# Reading the interface between a minibinder and a phage tail assembly protein

The binder covered a largely helical face of the phage tail assembly protein, where hydrophobic side chains lay among charged ones, along with neighboring loops and strands. It was a 71-residue minibinder that met this surface with two helices. All structures and binding effects described here were computed, and none has been checked by experiment.

Target sequence: MAFVRKKTKVYPWPVEVERPSETIPGEFEKTSFTGKFARLSRSELNKFEDEDEYSALSKILVGWEDVNEEDGTPISFSKTVLKEFAEDTDFVAAVLAAFKKFYANAQVGN

Starting binder: NDDDDEDEDFYYFLLYAIRMIARFMKASKDPQQREYYERQYKLFLQSAQEALYEREQRRKRRERERERERN

Predicted complex (target, then binder):
């Protein structure tokens, strides 16, 4: 059997972003996109301890679909764009929550 | 390269996420947003506790298997 270097697999998974409504007091607005997640390795995990938001997100979120400007123009995934989005704590929290569900689901099987 | 390593990786991710969410909760000026982060914090903490429990159960099974192999 020949040695085969495995590439990191990327999995689509929904990300739901919740924010307080700007127009209806007391309500939350929910939007969603499809995140493309990668599994973490042990060495990547050991580097999480004091990483900033962008560094952490760049390890788990490696692409997306259905992310658009207000006018509907698609925003292509890039590390530069991700760094900008990582300044938004609601976005960061949503990605972390989605990855938790993704990883837990993959571990259980199905 | 086995499932136990991936479980340990997940636990460390959960700890990082817990610290991150706690910072967001403390920095939030909107009470409703803070309440949302508090709920997320509790969910992550519960997941971390479950991950620790599962890791301990696997360790105990391996220890019992080693004892049987020595006999």
């Amino acid at each position: 059997m020949a040695f085969v270097r495995k590439k990191t697999k990327v999995y689509p998974w929904p990300v739901e972003v919740e924010r307080p409504s700007e127009t209806i007091p007391g309500e939350f607005e929910k939007t969603s996109f499809t995140g493309k997640f990668a599994r973490l390795s042990r060495s990547e995990l050991n580097k999480f301890e004091d990483e900033d938001e962008y560094s952490a997100l760049s390890k788990i979120l490696v692409g997306w679909e259905d992310v658009n400007e207000e006018d509907g123009t698609p925003i292509s995934f890039s590390k530069t764009v991700l760094k900008e989005f990582a300044e938004d704590t609601d976005f960061v929290a949503a990605v972390l929550a989605a990855f938790k569900k993704f990883y837990a689901n993959a571990q259980v099987g199905n | 390269n086995d499932d136990d390593d991936e479980d340990e990786d997940f636990y460390y991710f959960l700890l990082y996420a817990i610290r991150m969410i706690a910072r967001f909760m403390k920095a939030s000026k909107d009470p409703q947003q803070r309440e949302y982060y508090e709920r997320q914090y509790k969910l992550f903490l519960q997941s971390a506790q479950e991950a620790l429990y599962e890791r301990e159960q696997r360790r105990k099974r391996r220890e019992r298997e080693r004892e049987r192999e020595r006999n």

Each mutant was built on the best design so far and compared with it. Substitutions always refer to the binder.

## Along the two helices

The first mutant changed aspartate 9 to asparagine and tyrosine 37 to aspartate. Predicted affinity fell sharply, and no reliable binding pose emerged. Asp9 had rested against target Arg42 and Leu45, while Tyr37 had hydrogen-bonded to target Thr89 and Asp90 and covered Ala93. Replacing that ring with a carboxylate near Asp90 plausibly hurt, though the substitutions were not separated.

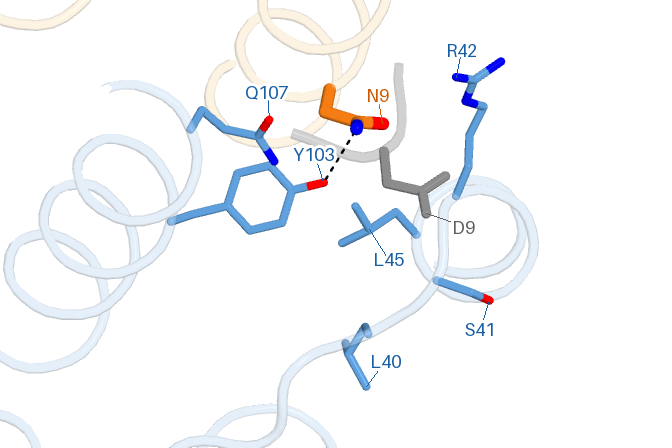
Aspartate 9 to asparagine near target Arg42 and Leu45, with the old side chain gray, the new one orange and target residues blue. Only one of the repeated predictions is pictured each time, with dashes for its possible hydrogen bonds; the text counts only contacts that most of the models share.

With aspartate 7 to leucine alone, the binder was predicted to bind better, and this became the best design so far. A hydrogen bond to target Gln107 gave way to glancing contact with Tyr103 and Gln107, and binder Asp9 lost its contacts. These changes did not explain the gain, although leucine generally favors a helix more than aspartate does.

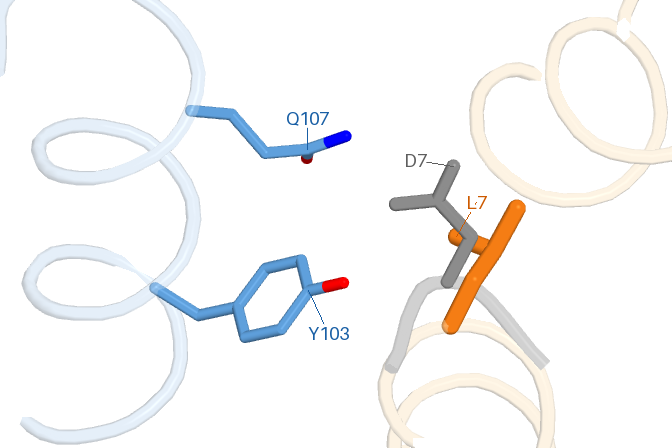
Aspartate 7 to leucine beside target Tyr103 and Gln107.

Next came phenylalanine 24 to tyrosine with aspartate 30 to histidine. Predicted affinity rose, and both were kept. The ring at 24 still lay against target Glu53, Thr89 and Val92, losing Ala93 but adding a hydrogen bond to Glu53. In the binder's loop, Asp30 had grazed target Pro20, and His30 made no lasting contact. The new hydroxyl was the likelier contributor, but it was never tested alone.

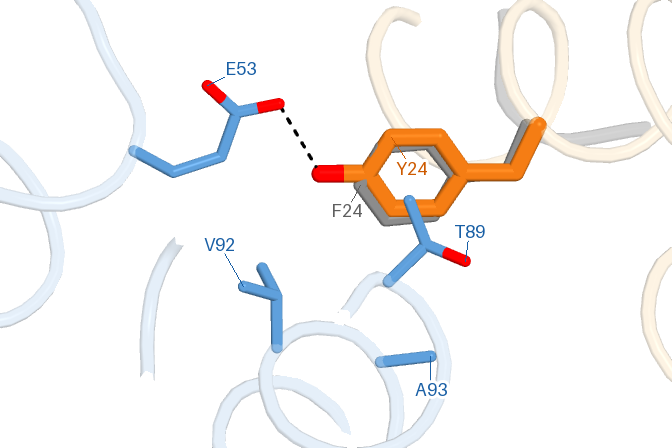
Phenylalanine 24 to tyrosine among target Glu53, Thr89, Val92 and Ala93.

## The first helix near target Arg39 and Tyr103

A mutant combining glutamate 6 to arginine, leucine 7 to aspartate and leucine 43 to isoleucine underperformed in silico and was dropped. Glu6 had formed a salt bridge with target Arg39, where arginine now brought two positive charges together. Asp7 made no stable contact and undid an earlier gain, so either change could have been responsible. Position 43 only brushed target Lys100, before and after.

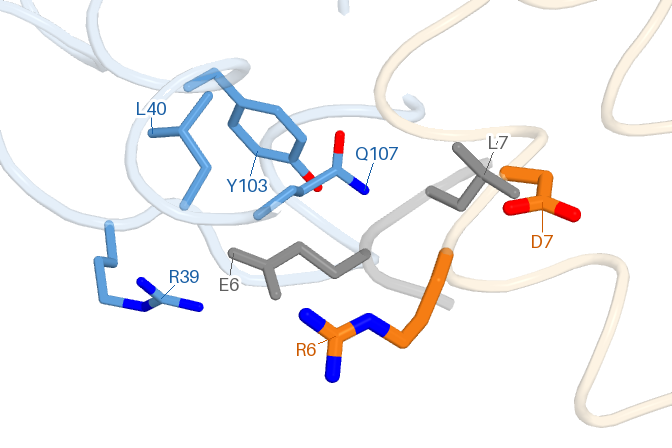
Glutamate 6 to arginine and leucine 7 to aspartate near target Arg39, Tyr103 and Gln107.

Glutamate 6 to arginine was also combined with phenylalanine 13 to histidine and tyrosine 36 to serine. This mutant was predicted to bind far worse and was discarded. Phe13 had nestled among target Phe48, Leu96, Phe99 and Lys100, but the pose shifted and the more polar histidine hydrogen-bonded to the Leu40 backbone. Arg6 lay against target Gln107 rather than Arg39, and Ser36 lost the tyrosine's contacts with target Glu18 and Phe28. The damage could not be assigned to one substitution.

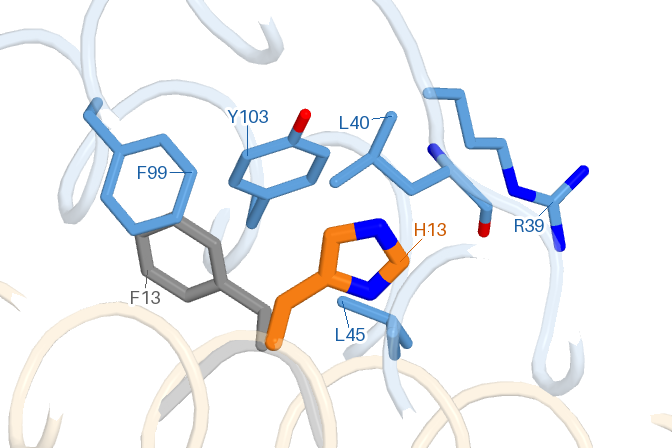
Phenylalanine 13 to histidine near target Leu40, Leu45, Phe99 and Tyr103, with the old binder overlaid on the new pose.

## The middle of the interface and its margins

Aspartate 9 to alanine, isoleucine 21 to methionine and serine 47 to alanine together raised predicted affinity, and all three were carried forward. Position 9 stayed against target Leu40 and exchanged Leu45 for Glu44. Met21 reached target Ala93, where isoleucine had made no regular contact, and Ala47 met target Lys100 as serine had. Binder Tyr12 also gained a hydrogen bond to target Asn46. Removing a charge beside a leucine and filling space over Ala93 may both have helped.

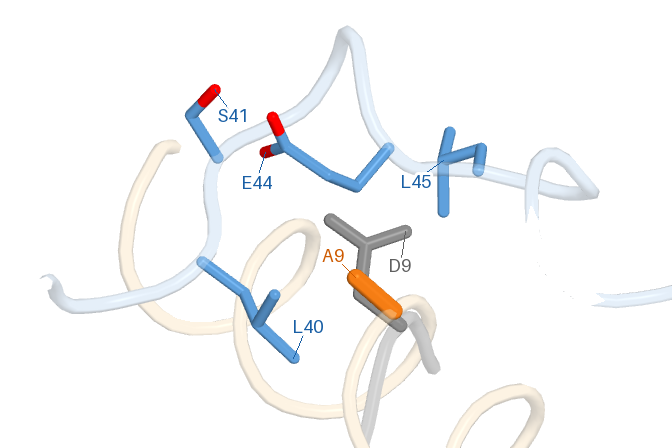
Aspartate 9 to alanine beside target Leu40, Glu44 and Leu45.

Another mutant carried tyrosine 16 to lysine, arginine 39 to lysine and phenylalanine 44 to glycine. Predicted affinity fell, and it was set aside. Lys16 still hydrogen-bonded to the target backbone but lost the ring's packing against Phe48 and Ala56. Binder position 39 had no persistent contact either way. Phe44 had covered target Leu96, Ala97 and Lys100, so glycine probably left a gap and loosened the helix, though its share of the loss was unknown.

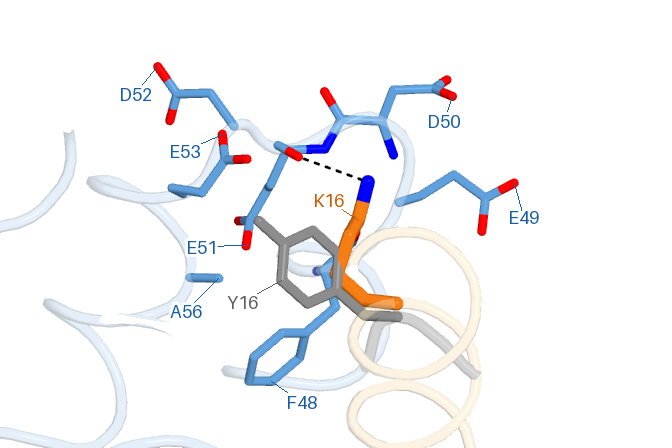
Tyrosine 16 to lysine near target Phe48, Glu51, Asp52 and Ala56.

Alanine 9 to valine with glutamine 32 to leucine left predicted affinity about level, and neither was kept. Valine added contact with target Leu45. Leu32 gave up a hydrogen bond to the target Gly26 backbone while spreading onto Pro20 and Glu27, and binder Tyr12 let go of target Asn46. The extra packing may simply have offset the lost bonds.

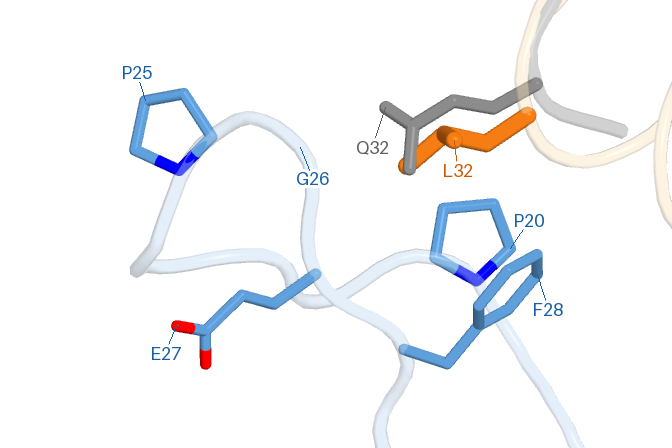
Glutamine 32 to leucine against target Pro20, Gly26, Glu27 and Phe28.

Tyrosine 12 to aspartate, tyrosine 16 to isoleucine and glutamine 32 to leucine, made together, performed much like the best design so far in silico and were not adopted. Asp12 lost target Asn46, Ile16 retained only target Phe48, and Leu32 repeated its broader packing. Binder Arg23 gained a salt bridge with target Glu53. Apparently the hydrogen bonds of both tyrosines were dispensable in this combination.

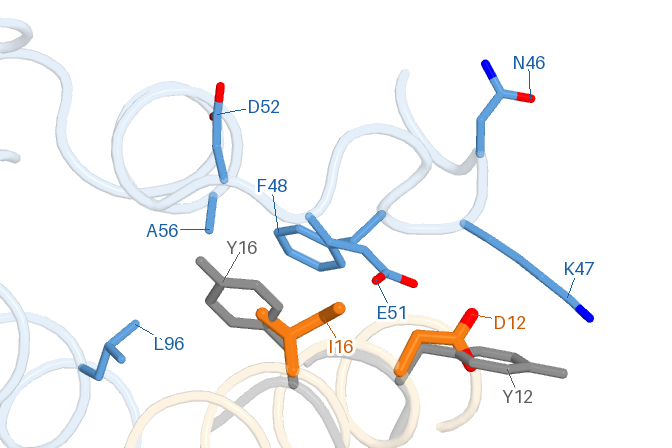
Tyrosine 16 to isoleucine and tyrosine 12 to aspartate near target Asn46, Phe48 and Glu51.

Tyrosine 37 to phenylalanine made no clear difference to predicted affinity, so tyrosine stayed. The hydrogen bonds to target Thr89 and Asp90 disappeared, but the ring lay against Thr89 and Ala93. Read alongside the aspartate mutant, this suggested that the ring mattered more than its hydroxyl.

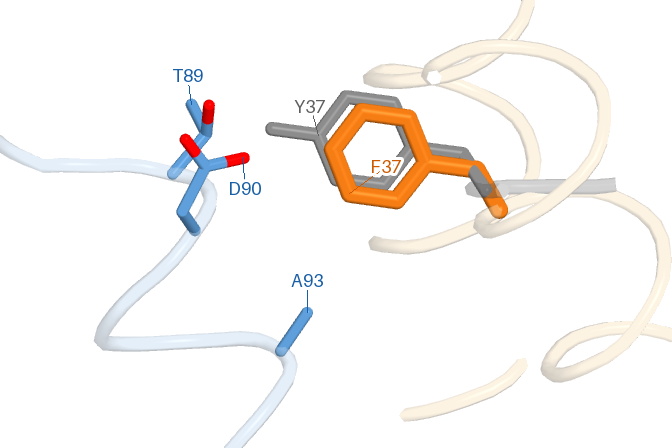
Tyrosine 37 to phenylalanine beside target Thr89, Asp90 and Ala93.

With tyrosine 16 to leucine and glutamine 32 to alanine, the binder was predicted to bind about equally well, and neither was retained. Both positions lost their hydrogen bonds to the target backbone, yet Leu16 still touched target Phe48 and Ala32 target Phe28. The salt bridge from binder Arg23 to target Glu53 returned. Position 16 seemed to accept any of the hydrophobic residues tried, all of which covered Phe48.

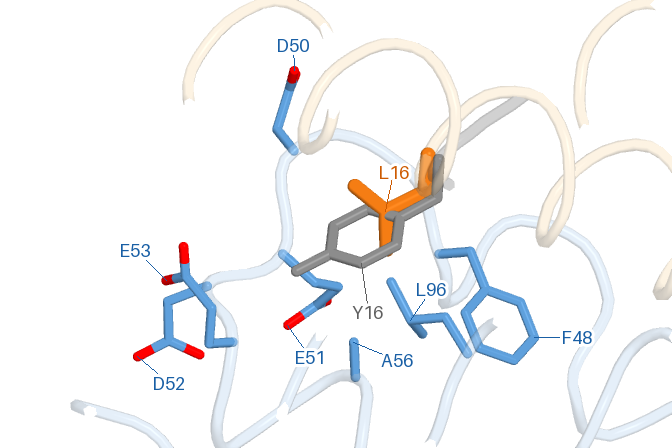
Tyrosine 16 to leucine near target Phe48, Glu51 and Ala56.

## Contacts around the rim

Aspartate 5 to asparagine left predicted affinity essentially unchanged and was not kept. Asparagine still leaned on target Arg42 without the salt bridge. That ion pair probably contributed little, as is common where water can reach both charges.

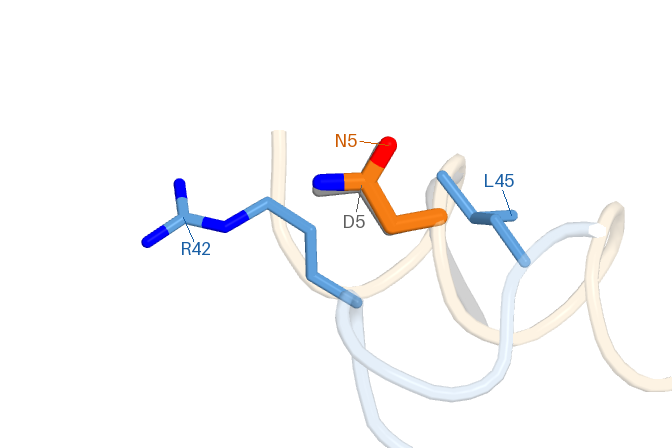
Aspartate 5 to asparagine near target Arg42 and Leu45.

The mutant with arginine 19 to leucine and tyrosine 36 to methionine roughly matched the best design so far in silico, without replacing it. Binder Arg19 had hydrogen-bonded to the backbone of target Phe48 and Glu49, whereas leucine made no sustained contact. Met36 preserved the contacts with target Glu18 and Phe28, suggesting that a flexible hydrophobic chain could stand in for the ring.

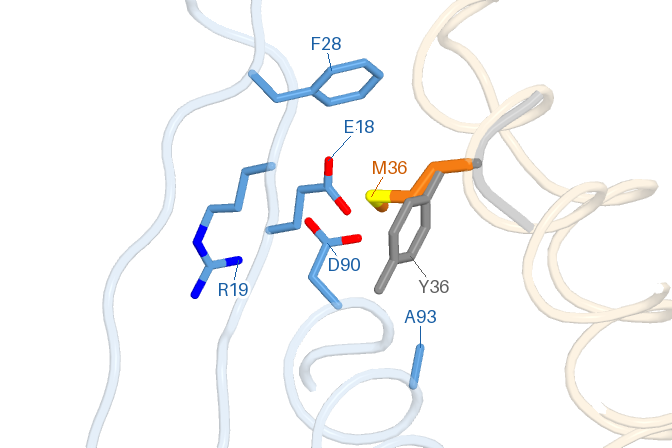
Tyrosine 36 to methionine beside target Glu18 and Phe28.

Predicted affinity held steady with alanine 47 to glycine, and alanine remained. Removing the methyl group left only faint contact with target Lys100, so this small contact appeared to count for little.

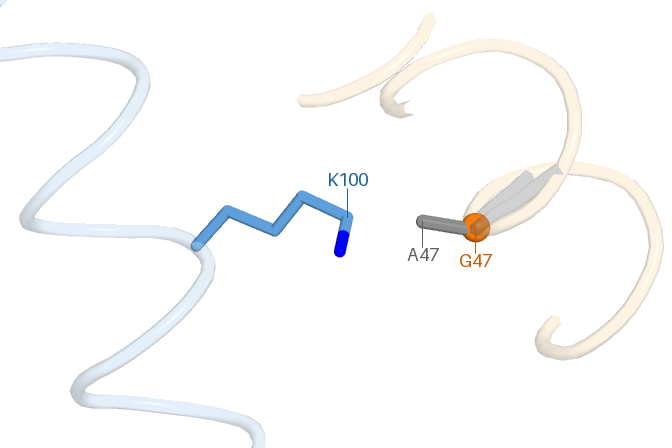
Alanine 47 to glycine beside target Lys100.

## Facing the target helix from Thr89 to Tyr103

Glutamate 6 to phenylalanine, alanine 9 to proline and phenylalanine 10 to histidine were made together. Predicted affinity fell steeply, and the mutant was rejected. Phe6 lost the salt bridge to target Arg39. His10 kept target Tyr103 but lost Phe99 and Lys100. Pro9 moved from target Leu40 and Glu44 to Arg42 and Leu45, and, lacking a backbone NH, may have distorted the helix. Any of the three could have contributed.

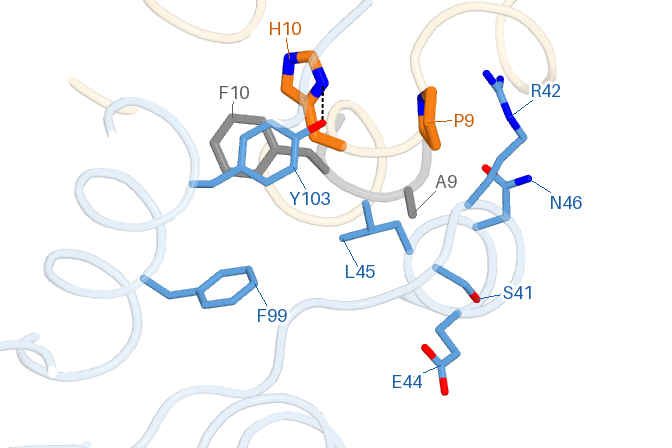
Alanine 9 to proline and phenylalanine 10 to histidine near target Arg42, Leu45, Phe99 and Tyr103.

Methionine 21 to leucine was predicted to bind about as well and was not adopted. Leucine only skimmed target Ala93, which hinted that methionine's reach was not the main source of the earlier three-substitution gain.

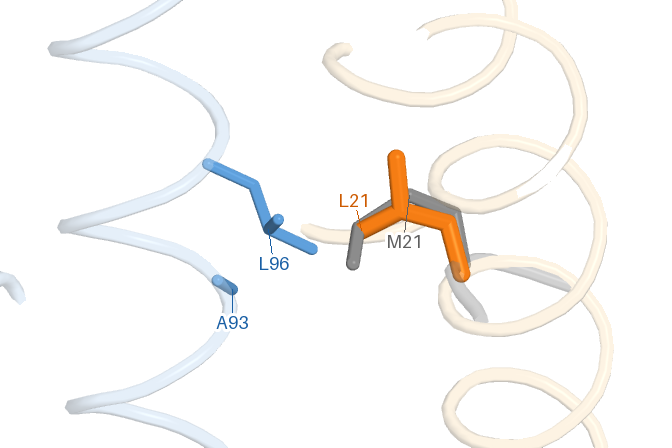
Methionine 21 to leucine near target Ala93 and Leu96.

Methionine 20 to asparagine with tyrosine 36 to leucine also gave similar predicted affinity, and neither was carried forward. Asn20 lost target Leu96 and hardly reached Glu53, though binder Arg23 again paired with Glu53. Leu36 kept target Glu18 and Phe28 and added target Arg19, consistent with this site accepting varied hydrophobic bulk.

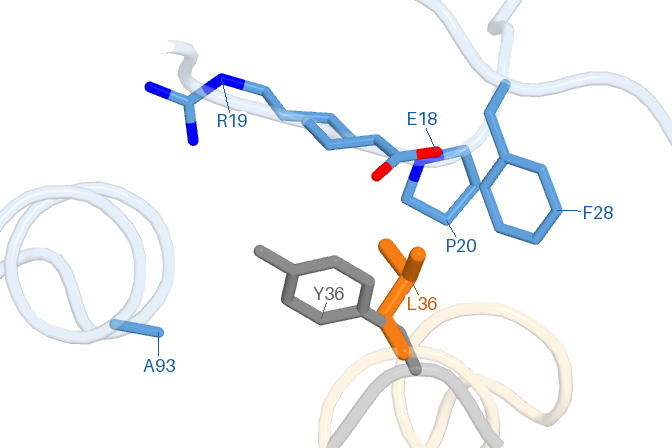
Tyrosine 36 to leucine against target Glu18, Arg19 and Phe28.

## What this surface wanted from a binder

The best design overall carried Leu7, Ala9, Met21, Tyr24, His30 and Ala47. It was predicted to bind far better than the starting binder, with a confidently modeled interface.

Final binder: NDDDDELEAFYYFLLYAIRMMARYMKASKHPQQREYYERQYKLFLQAAQEALYEREQRRKRRERERERERN

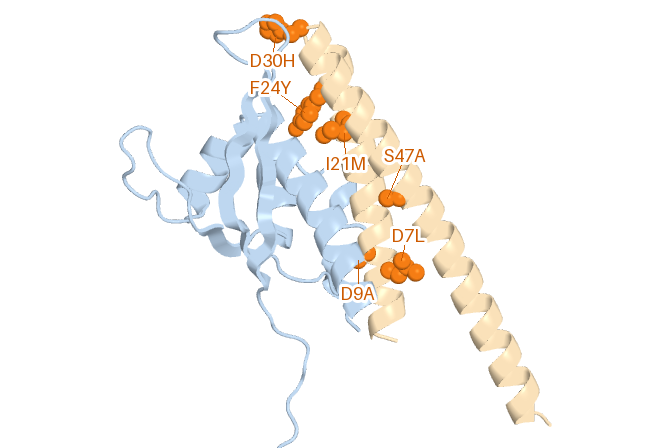
The final complex, with the target pale blue, the binder pale orange and side chains differing from the start as orange spheres.

The predictions favored large hydrophobic side chains at binder positions 10, 13 and 44, over the target patch running from Leu96 to Tyr103. They also favored glutamate at 6 opposite target Arg39, tyrosine at 24 beside Glu53, and an aromatic ring at 37 over Ala93. Leucine outperformed aspartate at 7 in silico, and alanine or valine suited 9. Hydrophobic residues of several shapes served at 16, against target Phe48, and at 36, against Phe28. Many polar contacts, including those of binder positions 5, 12, 19 and 32, appeared expendable.

The changes to avoid, on these predictions, were losing the acid at 6, proline at 9, histidine at 10 or 13, glycine at 44, serine at 36, and charged residues at 16 or 37. Each appeared only alongside other substitutions, so these warnings applied more firmly to the combinations than to any single position.